Client: The target is the putative nuclease HARBI1 from Ostreidae, possibly one domain of it. The binder is a minibinder of 86 residues.
Target sequence: MGHIAHLSNTRQDKIGFVESQYKIQSEAADIHGISQPSFSRMFMGVIDALNASLDNIIFPMGQEEILRTKEDFLRVANFPNVVGAIDGTLIPIMGMTGDDEHVFVCRKGFDAINMQGIVTADLRFTNIVCKYGGATHDAYILANSSIPEIMDQLPGGGWLLGDSGYPLRPWLMTPFLTPQAGQQEKYNASHIKTRNCVERAFGVLSPDFDVCTKQEELWPTPLQNV
Starting binder: MKKRDFSGVFRGDDPAEFKAFMISLTILVSALYKLLEDGPEDNRRFVVSRIEFTSRQLLDQAAERFPSPESARAIRRFRRKHLPRQ

Backbone model:
């Protein structure tokens, strides 16, 4: 099975996952004698630490590699000068409580981290940002990343392909929302086909993270004597 | 990959901080691995190796800050389950 076509996207599955995450976080804090603000501070601190390691993925700035990247994308659907496809994905997490919860609640109603990635046609990541909560829009993450500076300085120029949730920039190409027949439809068809690599690189999202949230898997039974 | 100073993650030596840290790390590492489980193998390897490197550094600092036998067992259990990459 090369893809997960049967992964559940139903509202019921997502509601159940979010409720499970929220309950486990609340019960863990109560059982361990941890205040909710102290737990939230630690959780955000660990997120920042993990993201720092992901910021070390280096966007290629060598002319030979940039040219190969453009040629690889051109072979997909004749879209020229593409150096990457960009997208964000929501990683469901344990529900936060207290003052910080609004940062993590995404538009779909569950707590998440919004991970942004840039991918080449051969499905390699060239940039990852994983430090924002699910309430943060993709455009904000991009604007506050190193990517605008990288693209302004890119030898020979080029652009990223993003979905309609991104702002149009000289270095960021997005589809027409209501394409007119002819050239705009052809542009959108090429854009969609060329950008498909980032969806494949992320794989199919799975909302089923119950394995990482079970109390007994997180901490041995000594905590149950409370 | 470069070692980093994560001392700001831990404010003191309260055992409750150690537990909050271990729960947080377990949840985040597991969620990230699950997200990448069905993705391309080469991408998974690159992202996972960076997560493992940082997790090991965080666990080393936690072990230094919280040297009890109980903390040491929890860290070893985490490494065995989530950081087995040989």
């Amino acid at each position: 099975m090369g893809h997960i076509a049967h992964l559940s996207n139903t509202r019921q599955d997502k509601i159940g996952f979010v409720e499970s995450q929220y309950k486990i976080q609340s019960e863990a804090a109560d059982i361990h004698g941890i205040s909710q603000p102290s737990f939230s501070r630690m959780f955000m601190g660990v997120i920042d630490a993990l993201n720092a390691s992901l910021d070390n993925i280096i966007f290629p700035m060598g002319q030979e590699e940039i040219l190969r990247t453009k040629e690889d994308f051109l072979r997909v659907a004749n879209f020229p000068n593409v150096v990457g496809a960009i997208d964000g994905t929501l990683i469901p997490i344990m529900g936060m409580t207290g003052d910080d919860e609004h940062v993590f609640v995404c538009r779909k109603g569950f707590d998440a981290i919004n991970m942004q990635g840039i991918v080449t046609a051969d499905l390699r990541f060239t940039n990852i940002v994983c430090k924002y909560g699910g309430a943060t829009h993709d455009a904000y993450i991009l604007a506050n990343s190193s990517i605008p500076e990288i693209m302004d300085q890119l030898p020979g120029g080029g652009w990223l392909l993003g979905d309609s949730g991104y702002p149009l920039r000289p270095w960021l190409m997005t589809p027409f929302l209501t394409p007119q027949a002819g050239q705009q439809e052809k542009y959108n068809a090429s854009h969609i086909k060329t950008r498909n690599c980032v969806e494949r690189a992320f794989g199919v999202l799975s909302p089923d993270f119950d394995v990482c949230t079970k109390q007994e898997e997180l901490w041995p039974t000594p905590l149950q004597n409370v | 990959m470069k070692k980093r100073d994560f001392s700001g993650v831990f404010r003191g030596d309260d055992p409750a901080e150690f537990k909050a840290f271990m729960i947080s790390l377990t949840i985040l590492v597991s969620a990230l691995y699950k997200l990448l489980e069905d993705g391309p193998e080469d991408n998974r390897r690159f992202v996972v190796s960076r997560i493992e490197f940082t997790s090991r550094q965080l666990l080393d600092q936690a072990a230094e800050r919280f040297p009890s036998p109980e903390s040491a067992r929890a860290i070893r259990r985490f490494r065995r389950k989530h950081l087995p990459r040989q």
How does the starting design sit?

Consultant: Mostly through its first helix, which lies in a greasy groove. Binder A20, F21, S24, L25 and L28 line up along target F39, M42, F43, V46 and L50, while binder L35 reaches I91, M115 and L205. Around that core are polar contacts: the side chain of binder R4 hydrogen-bonds to the backbone of target A52, that of binder N43 to the backbone of L123 and F125, and binder K81 forms a salt bridge with E217. One awkward spot is binder R11, close to target R41, which has the same charge. Structures and binding changes here are all computed predictions; no measurement has confirmed them.

Client: Take S24→L, in the middle of helix 1, where the small serine touches target F43 and V46. Would swapping the incumbent for this mutant improve our hit against the target?

Consultant: No, the prediction is a large setback, so the starting design remains the incumbent. The mutant has no reliably predicted pose, so its new contacts can't be read. My inference is size: leucine is bulkier than serine, and the space facing F43 and V46 may be too tight for it, greasy though it is.

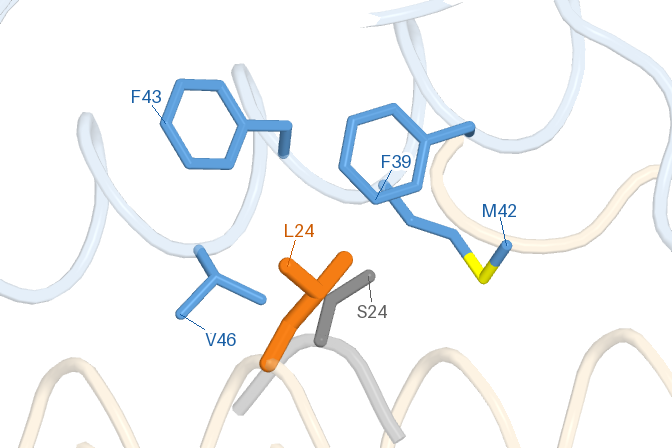
Close-up of S24→L with target F39, M42, F43 and V46; the old side chain is gray, the new one orange and the target's residues blue. Each close-up shows one of several predicted models, with close polar atoms joined by dashes; the discussion ignores those that don't recur across predictions.

Client: Next, a triple mutant: R4→W, A16→L and F18→V. R4 is in the N-terminal loop, hydrogen-bonded to target A52 and N56. A16 sits near target G33 and I34, and F18 has no steady contact. Characterise the binding outcome.

Consultant: Impaired binding, by prediction, and the incumbent stays. The model can't place this mutant with confidence either. Tryptophan can't carry arginine's charge or replace all its hydrogen bonds, which may contribute, but the three substitutions came together and none can be singled out.

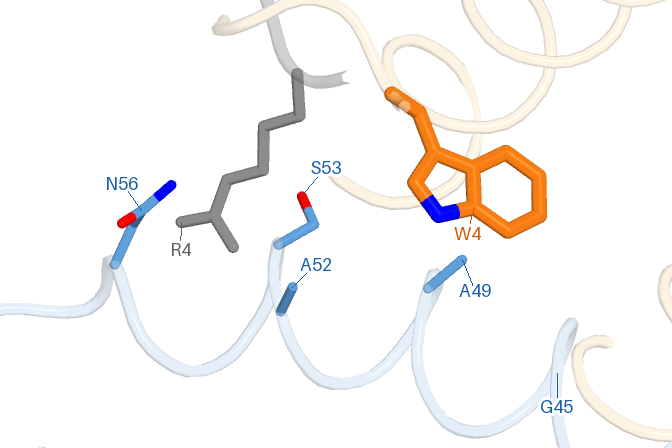
Close-up of R4→W, laid onto the earlier design's pose, with target G45, A49, A52, S53 and N56.

Client: Does S30→E impair binding of this binder to the target? S30 is on helix 1 and only grazes target F209.

Consultant: No; binding is predicted to be left about as it was, and the incumbent is kept. E30 finds no steady partner on the target. Some contacts elsewhere drop out, including binder K34 on F209 and binder T26 on L218, without visible cost. Serine was contributing little here, so there was probably little to lose.

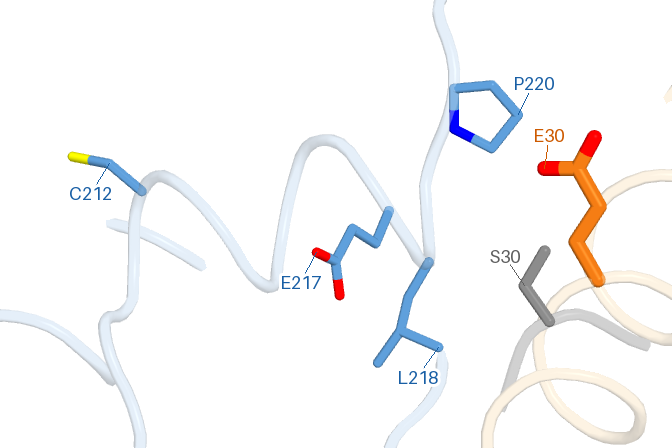
Close-up of S30→E with target C212, E217, L218 and P220.

Client: Now a double mutant, L35→F with F46→Y. L35 is on helix 1, against target I91, M115 and L205; F46 is on helix 2, with no steady contact. How is the thermodynamic favourability of binding affected?

Consultant: It is predicted to go up by a large margin, so this mutant becomes the incumbent. F35 now touches target T89, M115, G117, F125, I128, F202 and L205, and Y46 gains I58. The binder also shifts in its pose. A likely reason is that the larger, aromatic phenylalanine fills this greasy pocket better than leucine, though the pair was never split to prove it.

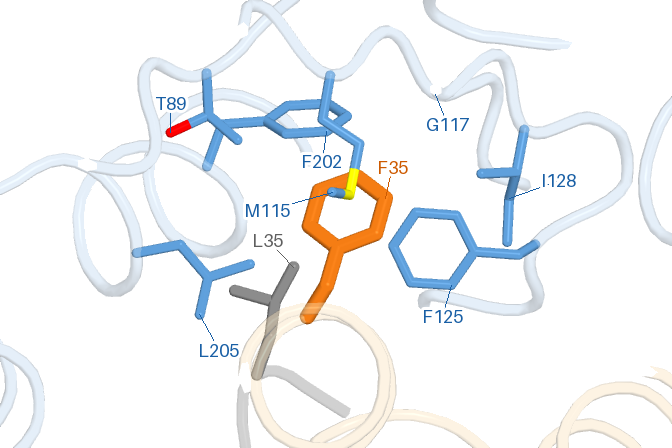
Close-up of L35→F with target T89, M115, G117, F125, I128, F202 and L205.

Client: On that new incumbent, L25→Q and L32→Y. Both are on helix 1: L25 packs against target V46, L32 against L50, L54 and M115. How would the pair change the binder's engagement with the target?

Consultant: It is predicted to weaken engagement severely, and the incumbent stands. No trustworthy pose emerges. Both leucines face greasy residues, and each substitution brings in a polar group, which plausibly suits those surroundings poorly. Which one does more damage is unknown.

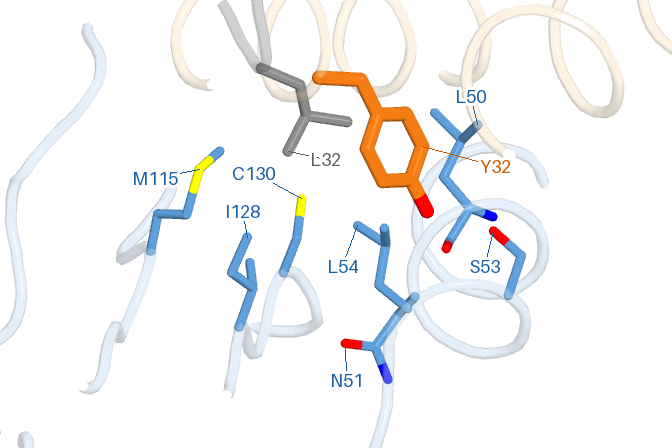
Close-up of L32→Y, laid onto the earlier design's pose, with target L50, N51, S53, L54, M115, I128 and C130.

Client: Does the triple mutant K19→E, L32→N and D38→T hurt the binder's binding? K19 is near target I31, L32 is in the greasy patch just described, and D38, in the loop after helix 1, lies near L123.

Consultant: Yes, it is predicted to hurt binding badly, so nothing changes in the incumbent. The binder adopts a different pose. N32 hydrogen-bonds to target N56 and packs against I57, but the contacts with L50, L54 and M115 are gone. One new hydrogen bond probably doesn't repay that lost greasy packing, although the other two substitutions may share the blame.

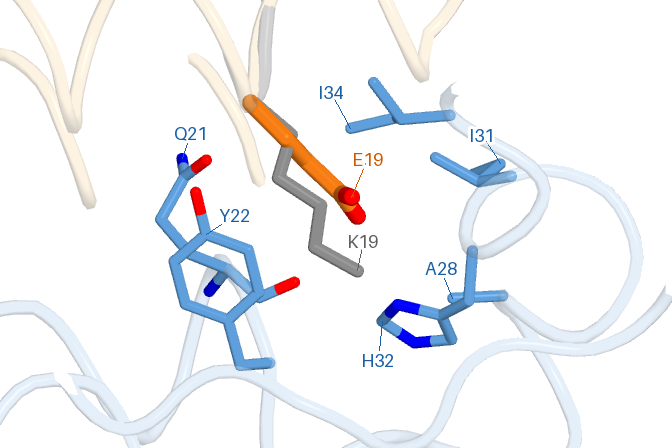
Close-up of K19→E, with the old binder laid onto the new pose, and target Q21, Y22, A28, I31, H32 and I34.

Client: Would swapping the incumbent for the E17→D, I27→H, L32→I variant improve our hit against the target? All three are on helix 1: E17 touches target M42, and I27 touches F43.

Consultant: No, it's predicted to be a large setback, and the incumbent holds. D17 actually gains a salt bridge with target R41 and a hydrogen bond to S38. Yet H27 loses F43, I32 keeps only L50, and binder R4 loses A52. The lost packing seems to outweigh the new polar contacts, but the three effects can't be separated.

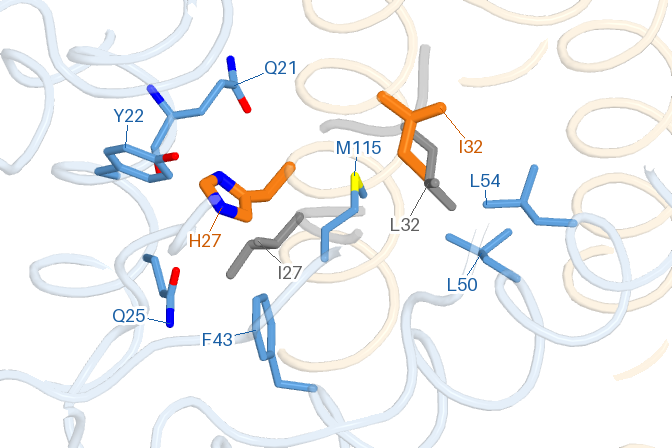
Close-up of I27→H and L32→I with target Q21, Y22, Q25, F43, L50, L54 and M115.

Client: Characterise the binding outcome of R4→F, A16→L and K34→I. K34, near the end of helix 1, rests on target F17 and L205.

Consultant: Binding is predicted to be strongly impaired; the incumbent survives. On paper the contacts look richer: F4 packs on target D48, A49 and A52, L16 on G33 and I34, and I34 on K14, F17 and F209. What disappears is R4's hydrogen bond to the backbone of A52. That loss may matter, but the contacts don't really explain so large a drop.

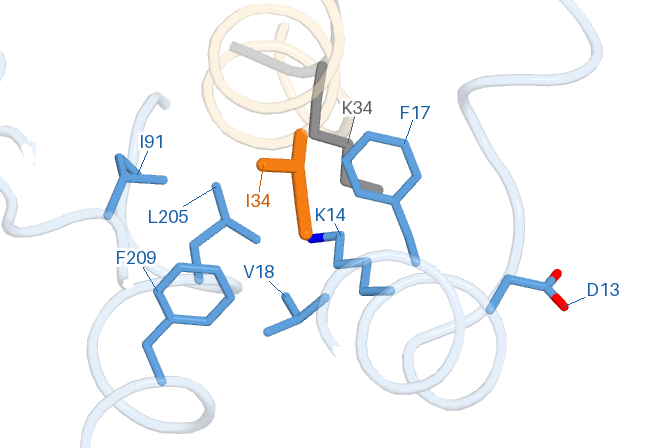
Close-up of K34→I with target D13, K14, F17, V18, I91, L205 and F209.

Client: Does S24→W with G39→Y impair binding of this binder to the target? This revisits the serine facing target F43 and V46, and adds a side chain at G39, in the loop near L123.

Consultant: Yes, binding is predicted to be heavily impaired, and the incumbent is retained. W24 touches target F39, M42, F43, V46, I93 and M96, and Y39 reaches R124 and F125. Meanwhile binder R4 loses A52 and binder I27 loses F43. I infer that tryptophan's bulk disturbs its neighbours, which agrees with the failure of leucine at 24, but Y39 could also be at fault.

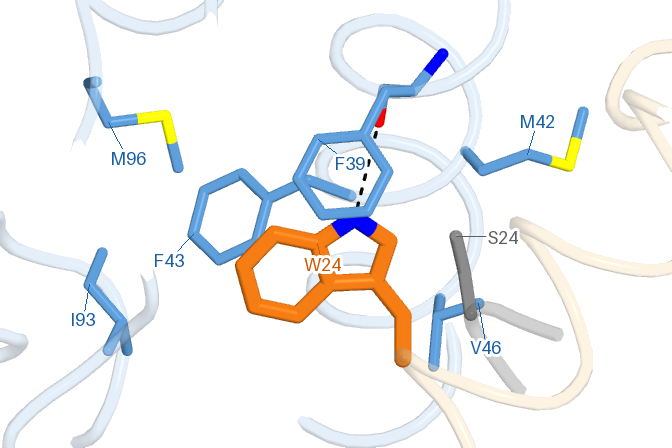
Close-up of S24→W with target F39, M42, F43, V46, I93 and M96.

Client: Now F35→L and Y46→L, which puts leucine back at 35 and tries it at 46. How is the thermodynamic favourability of binding affected?

Consultant: It is predicted to go down, by a lot, so F35 and Y46 stay in the incumbent. L35 returns to target I91, M115 and L205, giving up T89, G117, F125, I128 and F202. L46 packs on I57 where Y46 had I58. The smaller side chain at 35 probably fills its pocket less well, with Y46→L as a possible accomplice.

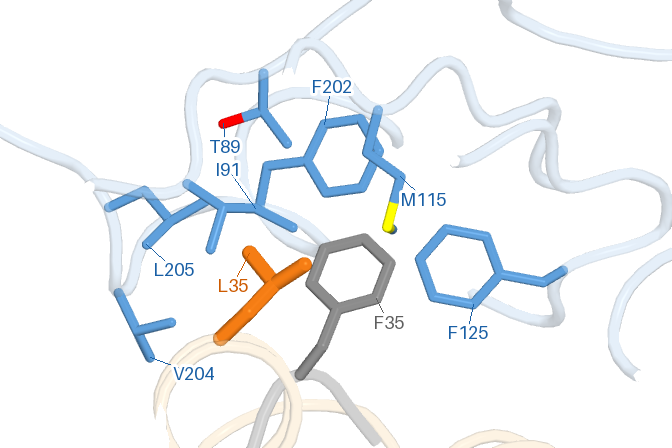
Close-up of F35→L with target T89, I91, M115, F125, F202, V204 and L205.

Client: How would E17→S plus I27→F change the binder's engagement with the target?

Consultant: It is predicted to weaken engagement greatly, leaving the incumbent in place. F27 gains target Q21, Q25 and I93 while keeping F43. S17, however, merely brushes M42, and binder V9 and F10 both let go of that methionine. Serine is smaller than glutamate and uncharged, which may loosen this end of the interface; the role of F27 remains unclear.

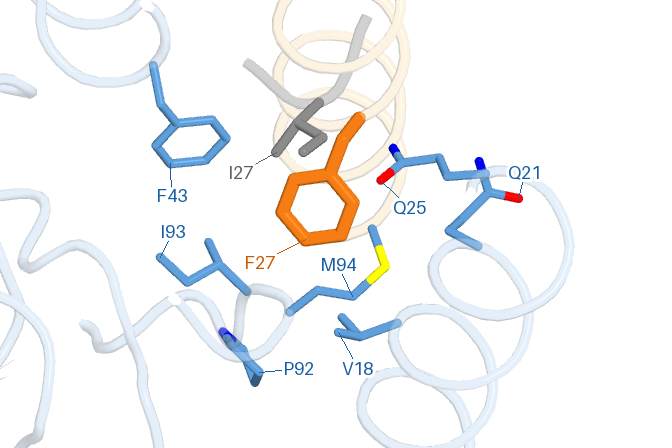
Close-up of I27→F with target V18, Q21, Q25, F43, P92, I93 and M94.

Client: Does F6→A, N43→L, L58→R hurt the binder's binding? F6, in the N-terminal loop, and L58, on helix 2, both pack on target A49. N43, also on helix 2, touches R124 and hydrogen-bonds to the backbone of F125.

Consultant: Yes, the predicted damage is large, and the incumbent is unchanged. The mutant's pose is too uncertain to interpret. Together the substitutions remove an aromatic ring, take away a side chain able to hydrogen-bond, and put a charge where a greasy residue sat. Any of these could plausibly cost binding, and nothing here isolates one.

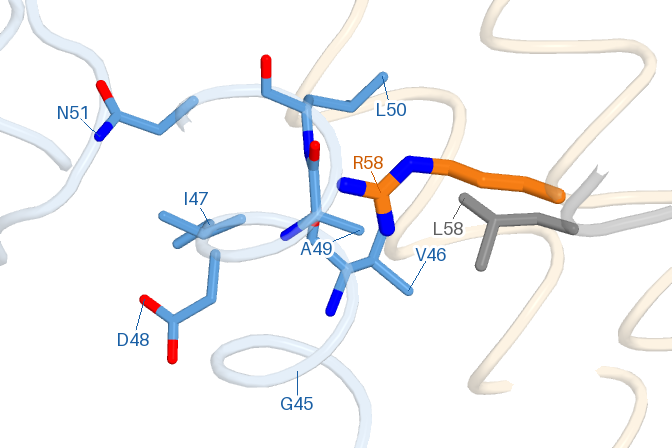
Close-up of L58→R, laid onto the earlier design's pose, with target G45, V46, I47, D48, A49, L50 and N51.

Client: A gentle one: D42→E, at the start of helix 2, where D42 forms a salt bridge with target R124. Would swapping the incumbent for this mutant improve our hit?

Consultant: No, surprisingly, a large setback is predicted, and D42 stays in the incumbent. E42 keeps the salt bridge with R124. Binder P40 loses its packing on that arginine, while binder A20, F35 and N43 each gain a contact. Glutamate is longer than aspartate, so fit may be the issue, but the contacts don't account for the size of the loss.

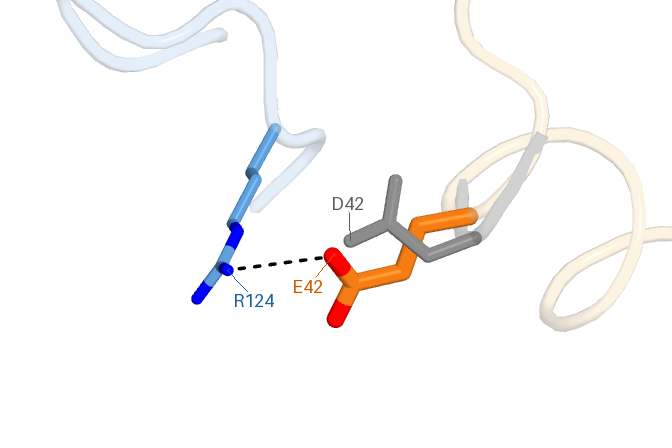
Close-up of D42→E, with the old binder laid onto the new pose, and target R124.

Client: Characterise the binding outcome of F10→A, F21→K and F35→M. F10 packs on target M42, F21 on M42 and V46, and F35 fills the pocket we've discussed.

Consultant: Strongly impaired binding is the prediction; the incumbent remains. No dependable pose is available. All three aromatic rings are lost, and one gives way to a positive charge facing greasy residues. That is a plausible cause, though the shares can't be divided.

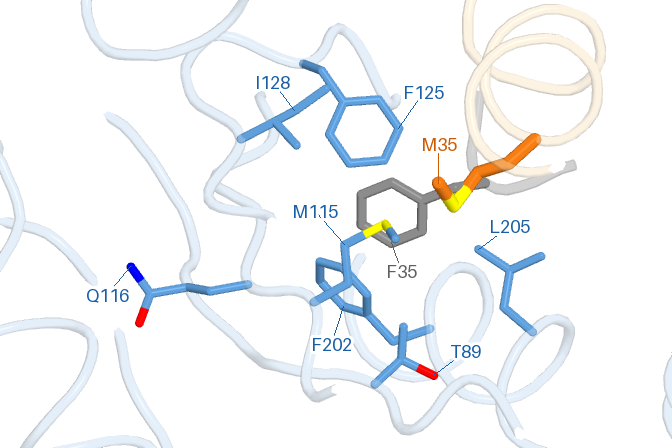
Close-up of F35→M, laid onto the earlier design's pose, with target T89, M115, Q116, F125, I128, F202 and L205.

Client: Does the S30→G, L32→E, L36→W mutant impair binding of this binder to the target? S30 now grazes target Q21, and L36 packs on F125.

Consultant: Yes, it is predicted to be severely impaired, so the incumbent carries on. Again the pose can't be trusted. The likeliest suspect is E32, a charge placed where leucine met L50, L54 and M115. The glycine and the bulky tryptophan aren't cleared, however.

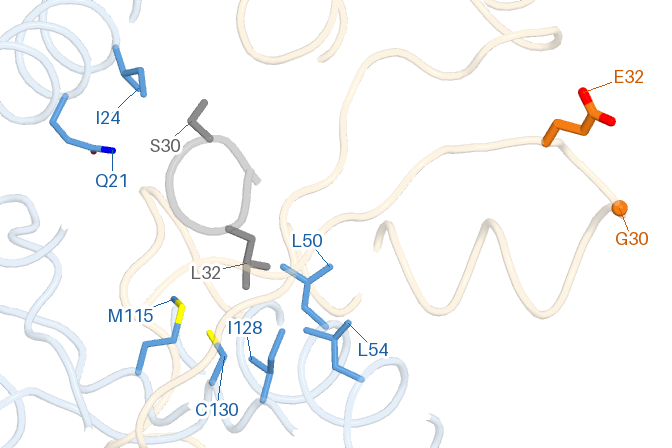
Close-up of L32→E and S30→G, laid onto the earlier design's pose, with target Q21, I24, L50, L54, M115, I128 and C130.

Client: How is the thermodynamic favourability of binding affected by P40→A? P40 is in the loop before helix 2, packed on target R124.

Consultant: It is predicted to go up, clearly, and this mutant is the new incumbent. A40 gives up the packing on R124 but forms a backbone-to-backbone hydrogen bond with target L123. Binder N43 also gains F125. Alanine's backbone is freer to hydrogen-bond than proline's, which probably helps. As the only substitution, P40→A gets the credit.

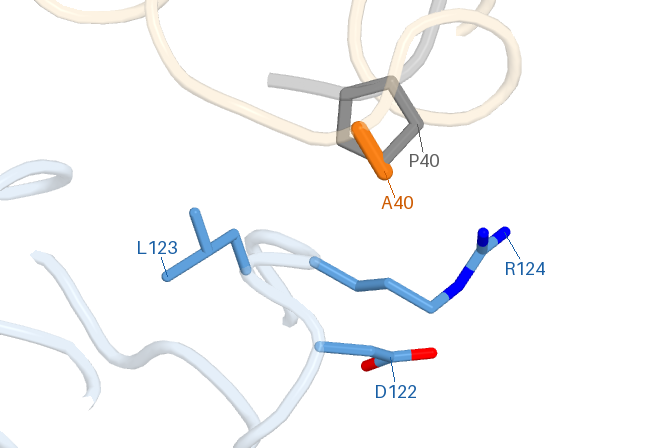
Close-up of P40→A with target D122, L123 and R124.

Client: Building on that, I27→Q, D38→N and H82→Y. I27 packs on target Q21, I24, Q25 and F43, D38 lies near L123, R200 and A201, and H82, on helix 3, has no steady contact. How would they change the binder's engagement with the target?

Consultant: They are predicted to strengthen it, a plain gain, so this mutant takes over as the incumbent. The side chain of Q27 hydrogen-bonds to the backbone of target M94 and packs on I93 and M94. That of N38 hydrogen-bonds to the backbone of R200 and A201. Y82 just grazes L218. The new polar pairings are the probable reason, but the substitutions weren't tested apart.

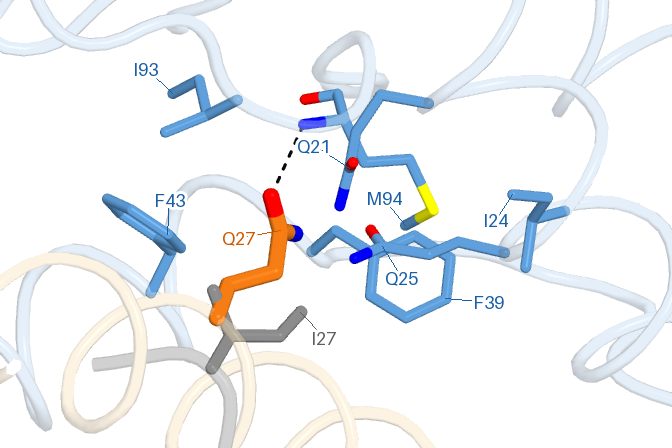
Close-up of I27→Q with target Q21, I24, Q25, F39, F43, I93 and M94.

Client: Which design is best overall?

Consultant: This last one, carrying L35→F, F46→Y, P40→A, I27→Q, D38→N and H82→Y. It is predicted to bind far better than the starting design, with a confidently modelled interface.
Best design: MKKRDFSGVFRGDDPAEFKAFMISLTQLVSALYKFLENGAEDNRRYVVSRIEFTSRQLLDQAAERFPSPESARAIRRFRRKYLPRQ

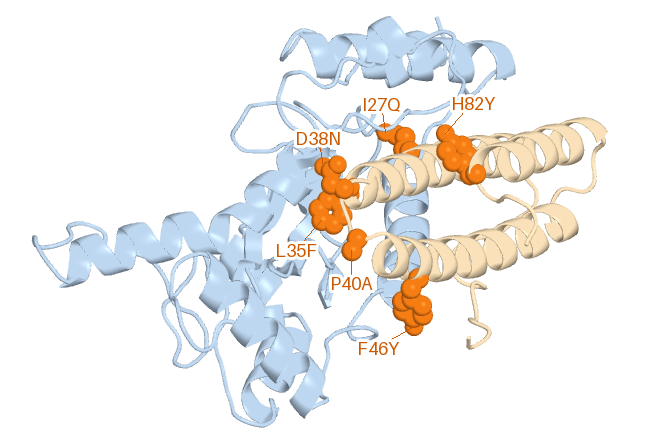
The whole complex, with the target pale blue, the binder pale orange, and the side chains that differ from the start shown as orange spheres.

Client: So what does this target want from a binder?

Consultant: The predictions favor a greasy first helix with the right sizes in the right places. Position 35 looks best as phenylalanine, among target M115, F125, I128, F202 and L205; leucine and methionine came out worse, though always with other substitutions alongside. Position 32 favors leucine against L50, L54 and M115: tyrosine, asparagine, isoleucine and glutamate all appeared in losing mutants, never alone. Position 24 should stay small. Leucine failed there by itself, and tryptophan failed in company.

At the edges, well-matched polar groups are favored. Glutamine at 27 and asparagine at 38 reach the target's backbone in a winning combination, and alanine at 40 earns its place alone. Keep aspartate at 42: even glutamate, with the same charge, is predicted to cost a great deal. Keeping arginine at 4 and asparagine at 43 is the cautious choice, since their replacements were tried only in losing groups. Position 30 tolerates glutamate, so it offers some freedom.

Avoid putting charge or extra polarity into the greasy groove, and avoid bulk at 24. Don't judge a mutant by how many contacts it gains, either: several with new packing or a new salt bridge were still predicted to bind far worse.